# Tuning a small helical binder against RsbW

A phenylalanine sits among leucines on a helix of the bacterial serine-protein kinase RsbW, forming a greasy patch with charged residues nearby. That surface is the target for a 64-residue minibinder, which meets it with two helices.

Target sequence: MKNIKNKIDKKLTIKSSTANLSTVRNFIKSSALECGFDEETTGKIILAVDEACTNIIKHAYNYSPDGEILVNVKFYNKKFSIIITDNGSSFDSSLIPEPNLEEYLKQKKVGGLGMFLMRKLMDQIKYSHPAKGKNRVTLVKYLS

Starting binder: MTSEEELMLIAFQFKVNVDSFLEKFGKGELDPETLERFRMRFKAFKILIVEQAKKVRRERREKQ

Co-folded model of the target and the binder:
Amino acid sequence: MKNIKNKIDKKLTIKSSTANLSTVRNFIKSSALECGFDEETTGKIILAVDEACTNIIKHAYNYSPDGEILVNVKFYNKKFSIIITDNGSSFDSSLIPEPNLEEYLKQKKVGGLGMFLMRKLMDQIKYSHPAKGKNRVTLVKYLS
Amino acid sequence: MTSEEELMLIAFQFKVNVDSFLEKFGKGELDPETLERFRMRFKAFKILIVEQAKKVRRERREKQ
């Protein structure tokens, strides 16, 4: 029997520098594999989290390395949740337009790639403000 | 959106990803963390394109 966990609750705090993304990637990789996700699905989760953290570094902290990003991983009942909290400047990711093929081709717009990938790779995405001055994105992937 | 239009959209986003990579290469901005992100992106786009293409082909066969 493999040592597969059916429940976890883990936290990691990093500074808002892209130099710390490898630490987050490793944290997510080990957590997802412990829960029984295969390598391909684990890779999807890692990329989605990397895109979310990159968005926070860029937009919430404007590349300041002095901010904090809390990454909390929870797993229970086949639901793998990654809860990412920052205290940077808020931005409204819902203002990033849904891809419209005809509009994209006419206007040749560039951007929204990270949000596109998060939407394609994860089962759920939720933005919230759990407290004053805090921004949160929650990414969900279900174990099949 | 049809499954064929969805395939075109994914392919277009892959082109955007290639353009973004080449821009950063030209500016000398491909540090190790950025390189790893692009490696993951290229793999993800391959998976997404293959999966969507299979869906289109399956739907075409079902119409025959």
């Amino acid at each position: 029997m493999k040592n597969i966990k059916n429940k976890i609750d883990k936290k990691l705090t990093i500074k808002s520098s892209t130099a710390n993304l490898s630490t987050v990637r490793n944290f997510i990789k080990s957590s997802a594999l412990e829960c029984g996700f295969d390598e391909e699905t684990t890779g999807k989760i890692i990329l989605a989290v990397d895109e979310a953290c990159t968005n926070i570094i860029k937009h919430a902290y404007n590349y300041s390395p002095d901010g904090e990003i809390l990454v909390n991983v929870k797993f229970y009942n086949k639901k793998f949740s990654i809860i990412i909290t920052d205290n940077g400047s808020s931005f409204d990711s819902s203002l990033i337009p849904e891809p419209n093929l005809e509009e994209y081709l006419k206007q040749k717009k560039v951007g929204g790639l990270g949000m596109f990938l998060m939407r394609k790779l994860m089962d759920q995405i939720k933005y919230s403000h759990p407290a004053k001055g805090k921004n949160r994105v929650t990414l969900v992937k279900y174990l099949s | 959106m049809t499954s064929e239009e969805e395939l075109m959209l994914i392919a277009f986003q892959f082109k955007v990803n290639v353009d973004s990579f080449l821009e950063k290469f030209g500016k000398g901005e491909l540090d190790p963390e950025t390189l790893e992100r692009f490696r993951m992106r290229f793999k993800a786009f391959k998976i997404l394109i293959v999966e969507q293409a299979k869906k289109v082909r399956r739907e075409r066969r079902e119409k025959q």

Every verdict on binding below comes from a predicted interface, so structures and outcomes alike are computed, not measured. Each round mutates the binder and compares it with the baseline, the best design so far.

1. Is p.Met40Leu predicted to make a better binder? No, a far worse one. The binder's Met40 lies across target Arg25, Ile46, Leu47 and Asp50, while leucine keeps only Arg25. In this pose, the shorter, branched side chain apparently cannot cover the surface that flexible methionine reaches.

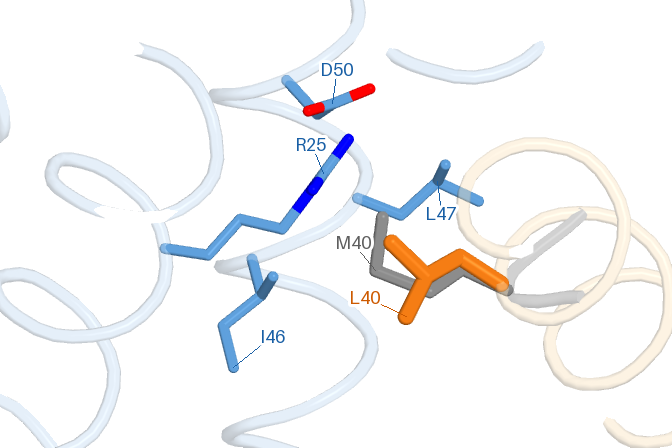
The p.Met40Leu site, with the old side chain in gray, the new one in orange, and target Arg25, Ile46, Leu47 and Asp50 in blue. Only one of the repeated predictions is pictured each time, with dashes for its possible hydrogen bonds; the text counts only contacts that most of the models share.

2. Were the binder to carry p.Ala44Val, how would it fare? Likely on par with the baseline. The pose shifts, and position 44 leaves target Leu121 for Gly43, Lys44 and Leu47. Contacts elsewhere come and go, perhaps cancelling any benefit, and the baseline stays.

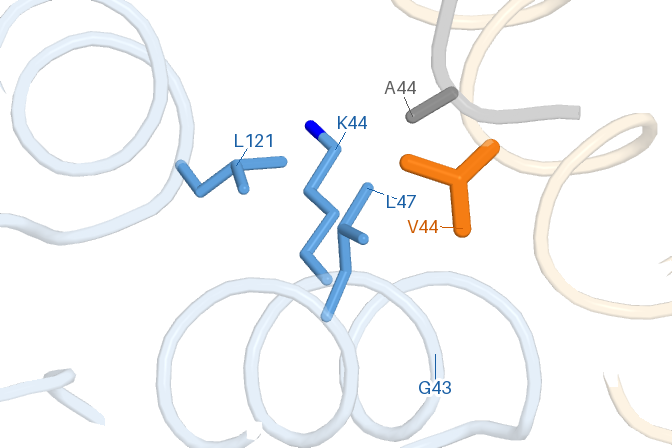
The p.Ala44Val site with target Gly43, Lys44, Leu47 and Leu121.

3. What is the predicted effect of p.Phe12Leu/p.Lys43Phe/p.Val50Arg on binding? Negative. Leu12 keeps target Tyr104 and adds Val110. Two previously idle binder positions engage, with Phe43 against target Glu39 and Glu40, and Arg50 in a salt bridge to Glu40. But the pose shifts and the binder's Met40 loses target Leu47. No single mutation can be blamed.

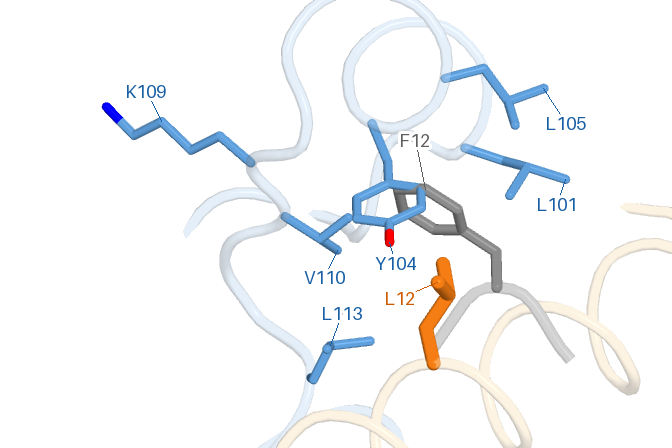
The p.Phe12Leu site amid target residues including Tyr104, Val110 and Leu113.

4. What does p.Arg41Tyr do to the modelled strength of the complex? It weakens it greatly. The binder's Arg41 rests against target Leu47, Leu113 and Leu117 and forms a salt bridge with Glu51. Tyrosine keeps Leu47 and hydrogen-bonds to Glu51, but gives up the charge and the other leucines. The spot seems to suit arginine's long stem and positive tip.

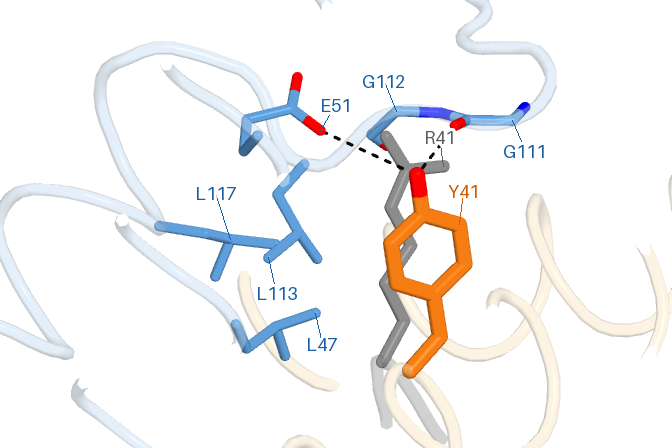
The p.Arg41Tyr site with target Leu47, Glu51, Leu113 and Leu117.

5. Does p.Ile10Trp/p.Gln13Ile/p.Ala44Trp improve the fit? No, predicted binding is much worse. Where Ile10 only grazes target Phe116, Trp10 meets Phe116, Leu117 and Lys120. Ile13 adds target Leu113, and Trp44 trades Leu121 for Glu40, Gly43, Lys44 and Leu47. Meanwhile, the binder's Arg41 loses target Leu47, and its Glu33 and Glu36 give up contacts with target Arg25. The bulky rings may disturb neighbouring packing, though the mutations' effects cannot be separated.

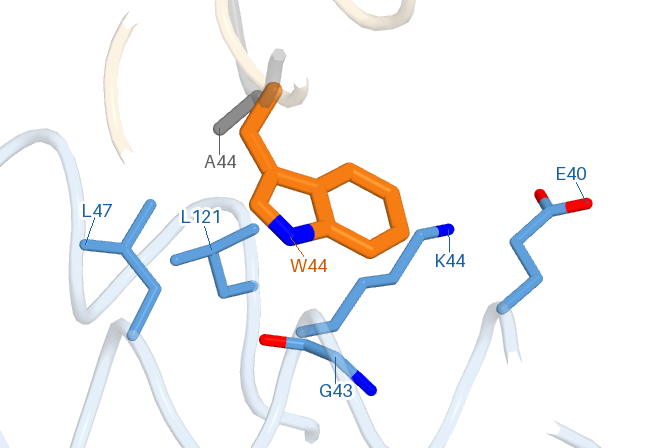
The p.Ala44Trp site with target Glu40, Gly43, Lys44, Leu47 and Leu121.

6. Is p.Gln13Met/p.Lys43Phe/p.Ala44Val predicted to bind better? Yes, and it becomes the baseline. Polar Gln13 touches target Phe116, whereas nonpolar Met13 spreads over Leu113, Phe116 and Leu117. As the pose shifts, Phe43 settles against target Glu39 and Glu40, and Val44 moves from Leu121 to Gly43, Lys44 and Leu47. Valine alone makes little difference in round 2, so the gain probably needs one or both of its companions.

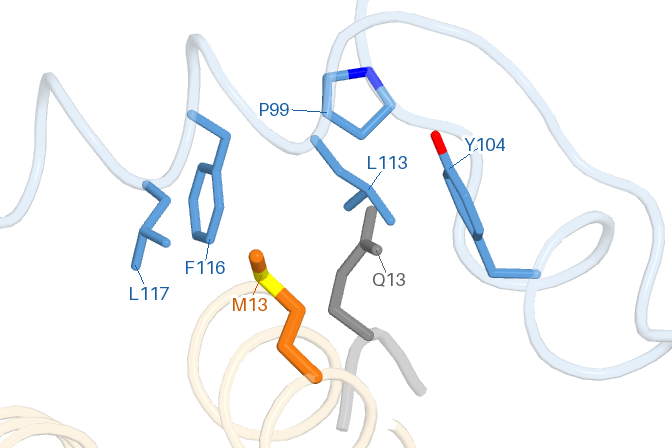
The p.Gln13Met site with target Leu113, Phe116 and Leu117.

7. How would this new baseline fare with p.Met40Leu? Likely better, and the mutation is carried forward. In the shifted pose, Met40 touches only target Ile46 and Leu47, and leucine keeps both while adding Gly43. Some contacts elsewhere disappear, including a salt bridge from the binder's Arg41 to target Asp50. The mutation that hurts badly in round 1 now helps, plausibly because the new pose puts this nonpolar surface within leucine's reach.

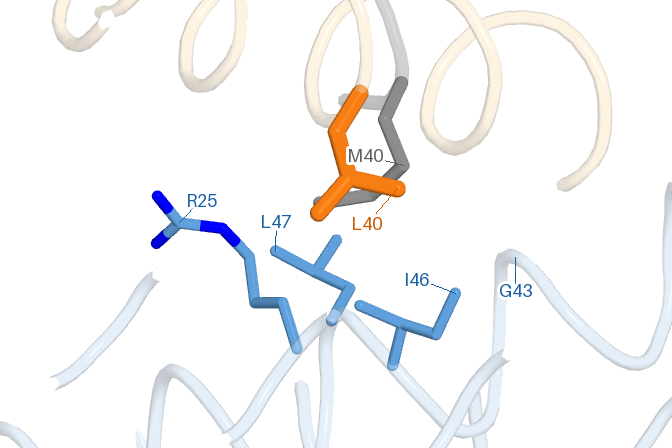
The p.Met40Leu site with target Arg25, Gly43, Ile46 and Leu47.

8. What is the expected effect of p.Ile47Asn on binding? Negative. Either side chain touches target Glu40, but with asparagine the binder's Leu40 loses target Leu47, and its Arg41 loses the salt bridge to target Glu51. A nonpolar residue here may help seat the second helix.

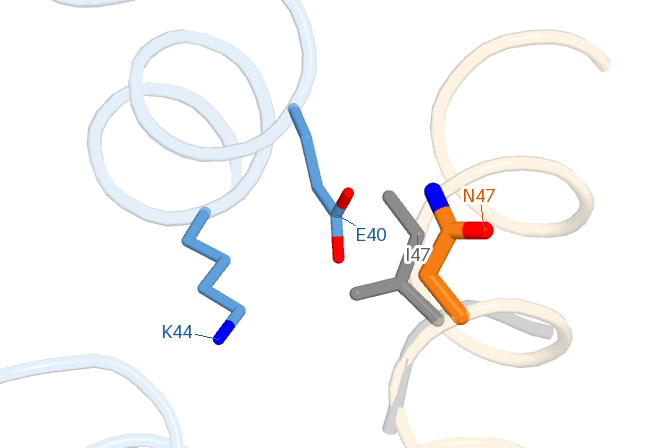
The p.Ile47Asn site with target Glu40 and Lys44.

9. What does p.Ile47Val do to the predicted strength of the complex? Nothing notable, so isoleucine stays. Valine rests against target Glu40 just as isoleucine does. Together with round 8, this suggests that branched, nonpolar character matters more here than one extra carbon.

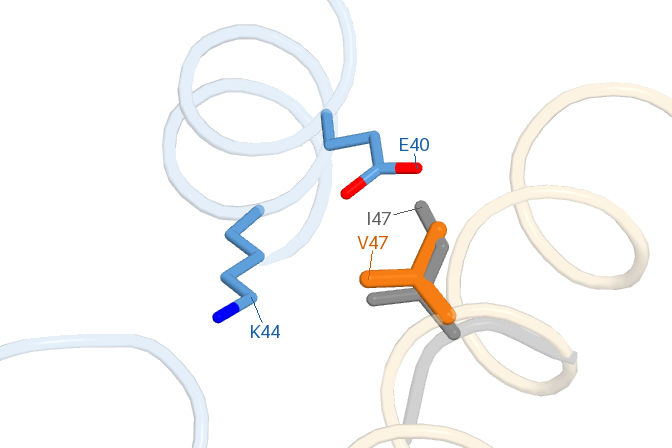
The p.Ile47Val site with target Glu40 and Lys44.

10. Does p.Glu33His make the surfaces more complementary? No, computed binding worsens. The binder's Glu33 forms a salt bridge with target Arg25, while histidine touches Ala19 instead. The contacts alone do not establish whether the cost comes from losing glutamate or from accommodating the ring.

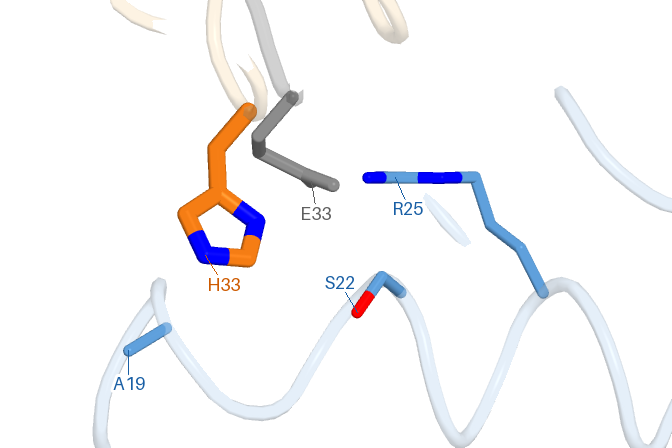
The p.Glu33His site with target Ala19, Ser22 and Arg25.

11. Is p.Leu9Ile/p.Glu33Tyr/p.Leu48Asn predicted to be the better binder? No, it is far worse, and no reliable bound arrangement emerges. In the baseline, Leu9 nestles among target Pro99, Leu101, Tyr104, Leu113 and Phe116, Glu33 pairs with target Arg25, and Leu48 covers target Leu121. Disturbing nonpolar packing on both helices could be responsible, but there are no trustworthy new contacts to check.

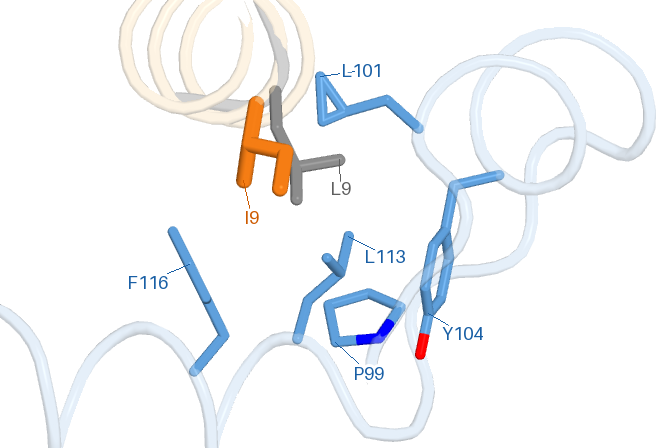
The p.Leu9Ile site with target Pro99, Leu101, Tyr104, Leu113 and Phe116.

12. Were the binder to carry p.Glu6Asp/p.Met8Leu/p.Leu40Tyr, how would it compare? Likely worse than the baseline. Asp6 preserves the contact with target Phe116 and the salt bridge to Lys120, and Leu8 still meets target Leu101. Tyr40 keeps target Ile46 but exchanges Gly43 and Leu47 for Arg25. That makes tyrosine the natural suspect, although it is not tested alone.

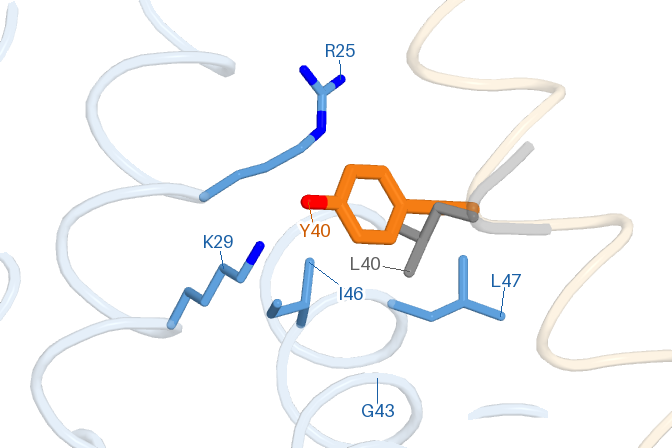
The p.Leu40Tyr site with target Arg25, Gly43, Ile46 and Leu47.

13. How does p.Leu9Trp affect predicted binding? Neutrally. Tryptophan retains all of leucine's partners and adds target Asn100 and Val110, while the binder's Met13 loses target Phe116. There seems to be room for the ring, but its gains may come at a neighbour's expense. Leucine stays.

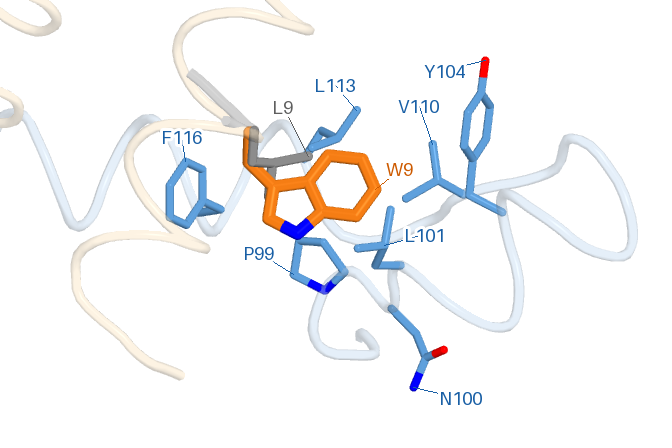
The p.Leu9Trp site amid target residues including Asn100, Tyr104, Val110 and Phe116.

14. What does p.Glu33Ala do to the computed strength of the complex? Very little, and the baseline stands. Alanine drops the salt bridge to target Arg25 and finds no lasting partner. The bridge therefore looks dispensable, and the setback in round 10 more likely reflects histidine itself.

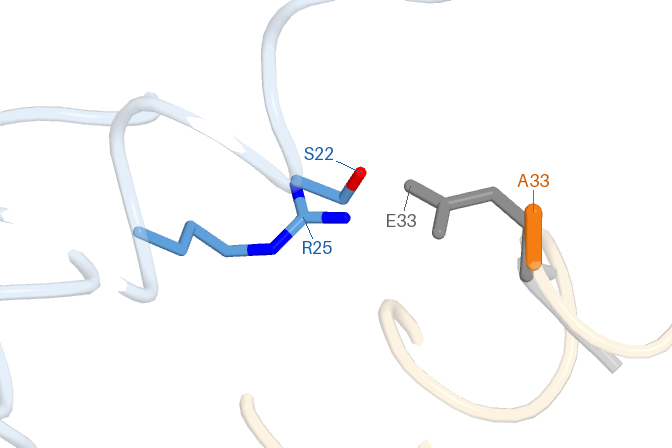
The p.Glu33Ala site with target Ser22 and Arg25.

15. Does p.Leu40Phe/p.Leu48Tyr/p.Gln52Tyr improve the fit? No, predicted binding falls sharply, and the binder cannot be placed with confidence. The baseline has Leu40 against target Gly43, Ile46 and Leu47, Leu48 against target Leu121, and Gln52 hydrogen-bonded to target Lys120. Three aromatic rings may be too much bulk for this face, but without a dependable structure that remains a guess.

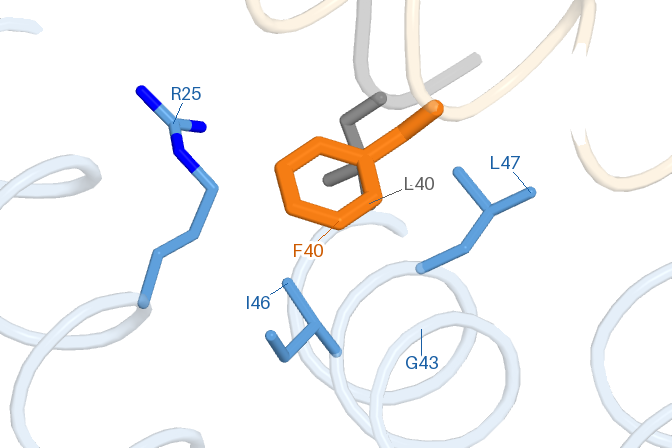
The p.Leu40Phe site with target Arg25, Gly43, Ile46 and Leu47.

16. Is p.Phe12Leu predicted to bind better? No, about the same, so it is not kept. Phe12 lies against target Tyr104 and Leu113. Leucine keeps Tyr104, adds a backbone hydrogen bond to it and swaps Leu113 for Leu105, while the binder's Leu9 loses target Leu101. The exchange looks even, suggesting that a ring is optional here.

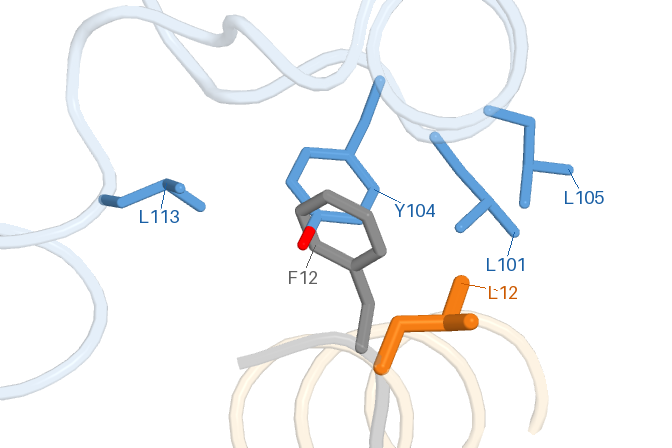
The p.Phe12Leu site with target Leu101, Tyr104, Leu105 and Leu113.

17. How would the binder fare with p.Leu48Asp? Likely far worse than the baseline. Leu48 covers target Leu121, whereas aspartate forms a salt bridge with Lys44. The binder's Val44 picks up target Leu121, and its Arg41 loses target Leu47. A new ion pair probably cannot repay the lost packing and the cost of drawing a charge out of water.

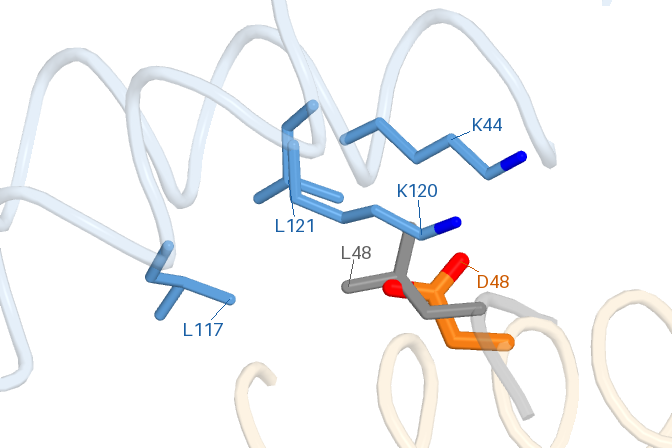
The p.Leu48Asp site with target Lys44, Leu117, Lys120 and Leu121.

The best design overall comes from round 7 and carries p.Gln13Met/p.Met40Leu/p.Lys43Phe/p.Ala44Val. It is predicted to bind far better than the starting binder, with a confidently modelled interface.

Final binder: MTSEEELMLIAFMFKVNVDSFLEKFGKGELDPETLERFRLRFFVFKILIVEQAKKVRRERREKQ

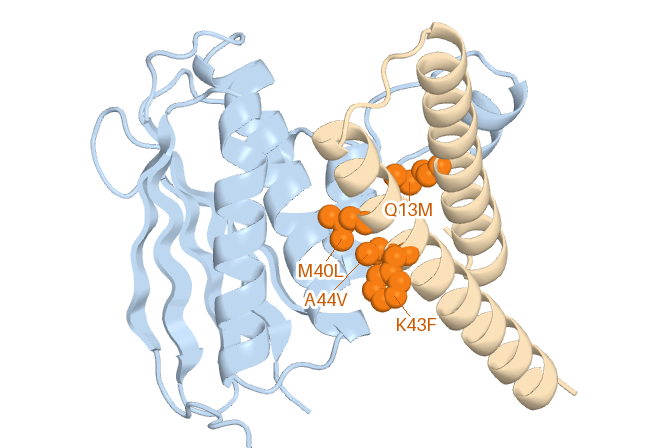
The final complex, with the target in pale blue, the binder in pale orange and the side chains that differ from the start as orange spheres.

What does RsbW want from a binder? On the binder's first helix, the predictions favor nonpolar side chains at positions 9, 12 and 13, covering the target patch around Tyr104, Leu113 and Phe116. Leucine or tryptophan serves at 9, and phenylalanine or leucine at 12. Methionine at 13 is supported as part of a set with Phe43 and Val44 on the second helix.

Along that second helix, they favor leucine at 40 once that set is in place, isoleucine or valine at 47, and leucine at 48 against target Leu121. Arginine at 41 supplies both packing against target Leu47 and a countercharge for Glu51. Position 33 can be glutamate or alanine.

The predictions argue against histidine at 33, tyrosine at 41, asparagine at 47 and aspartate at 48, and against loading the interface with several large rings at once. Extra contacts alone do not ensure better predicted binding, and as position 40 shows, the preferred side chain can depend on the mutations around it.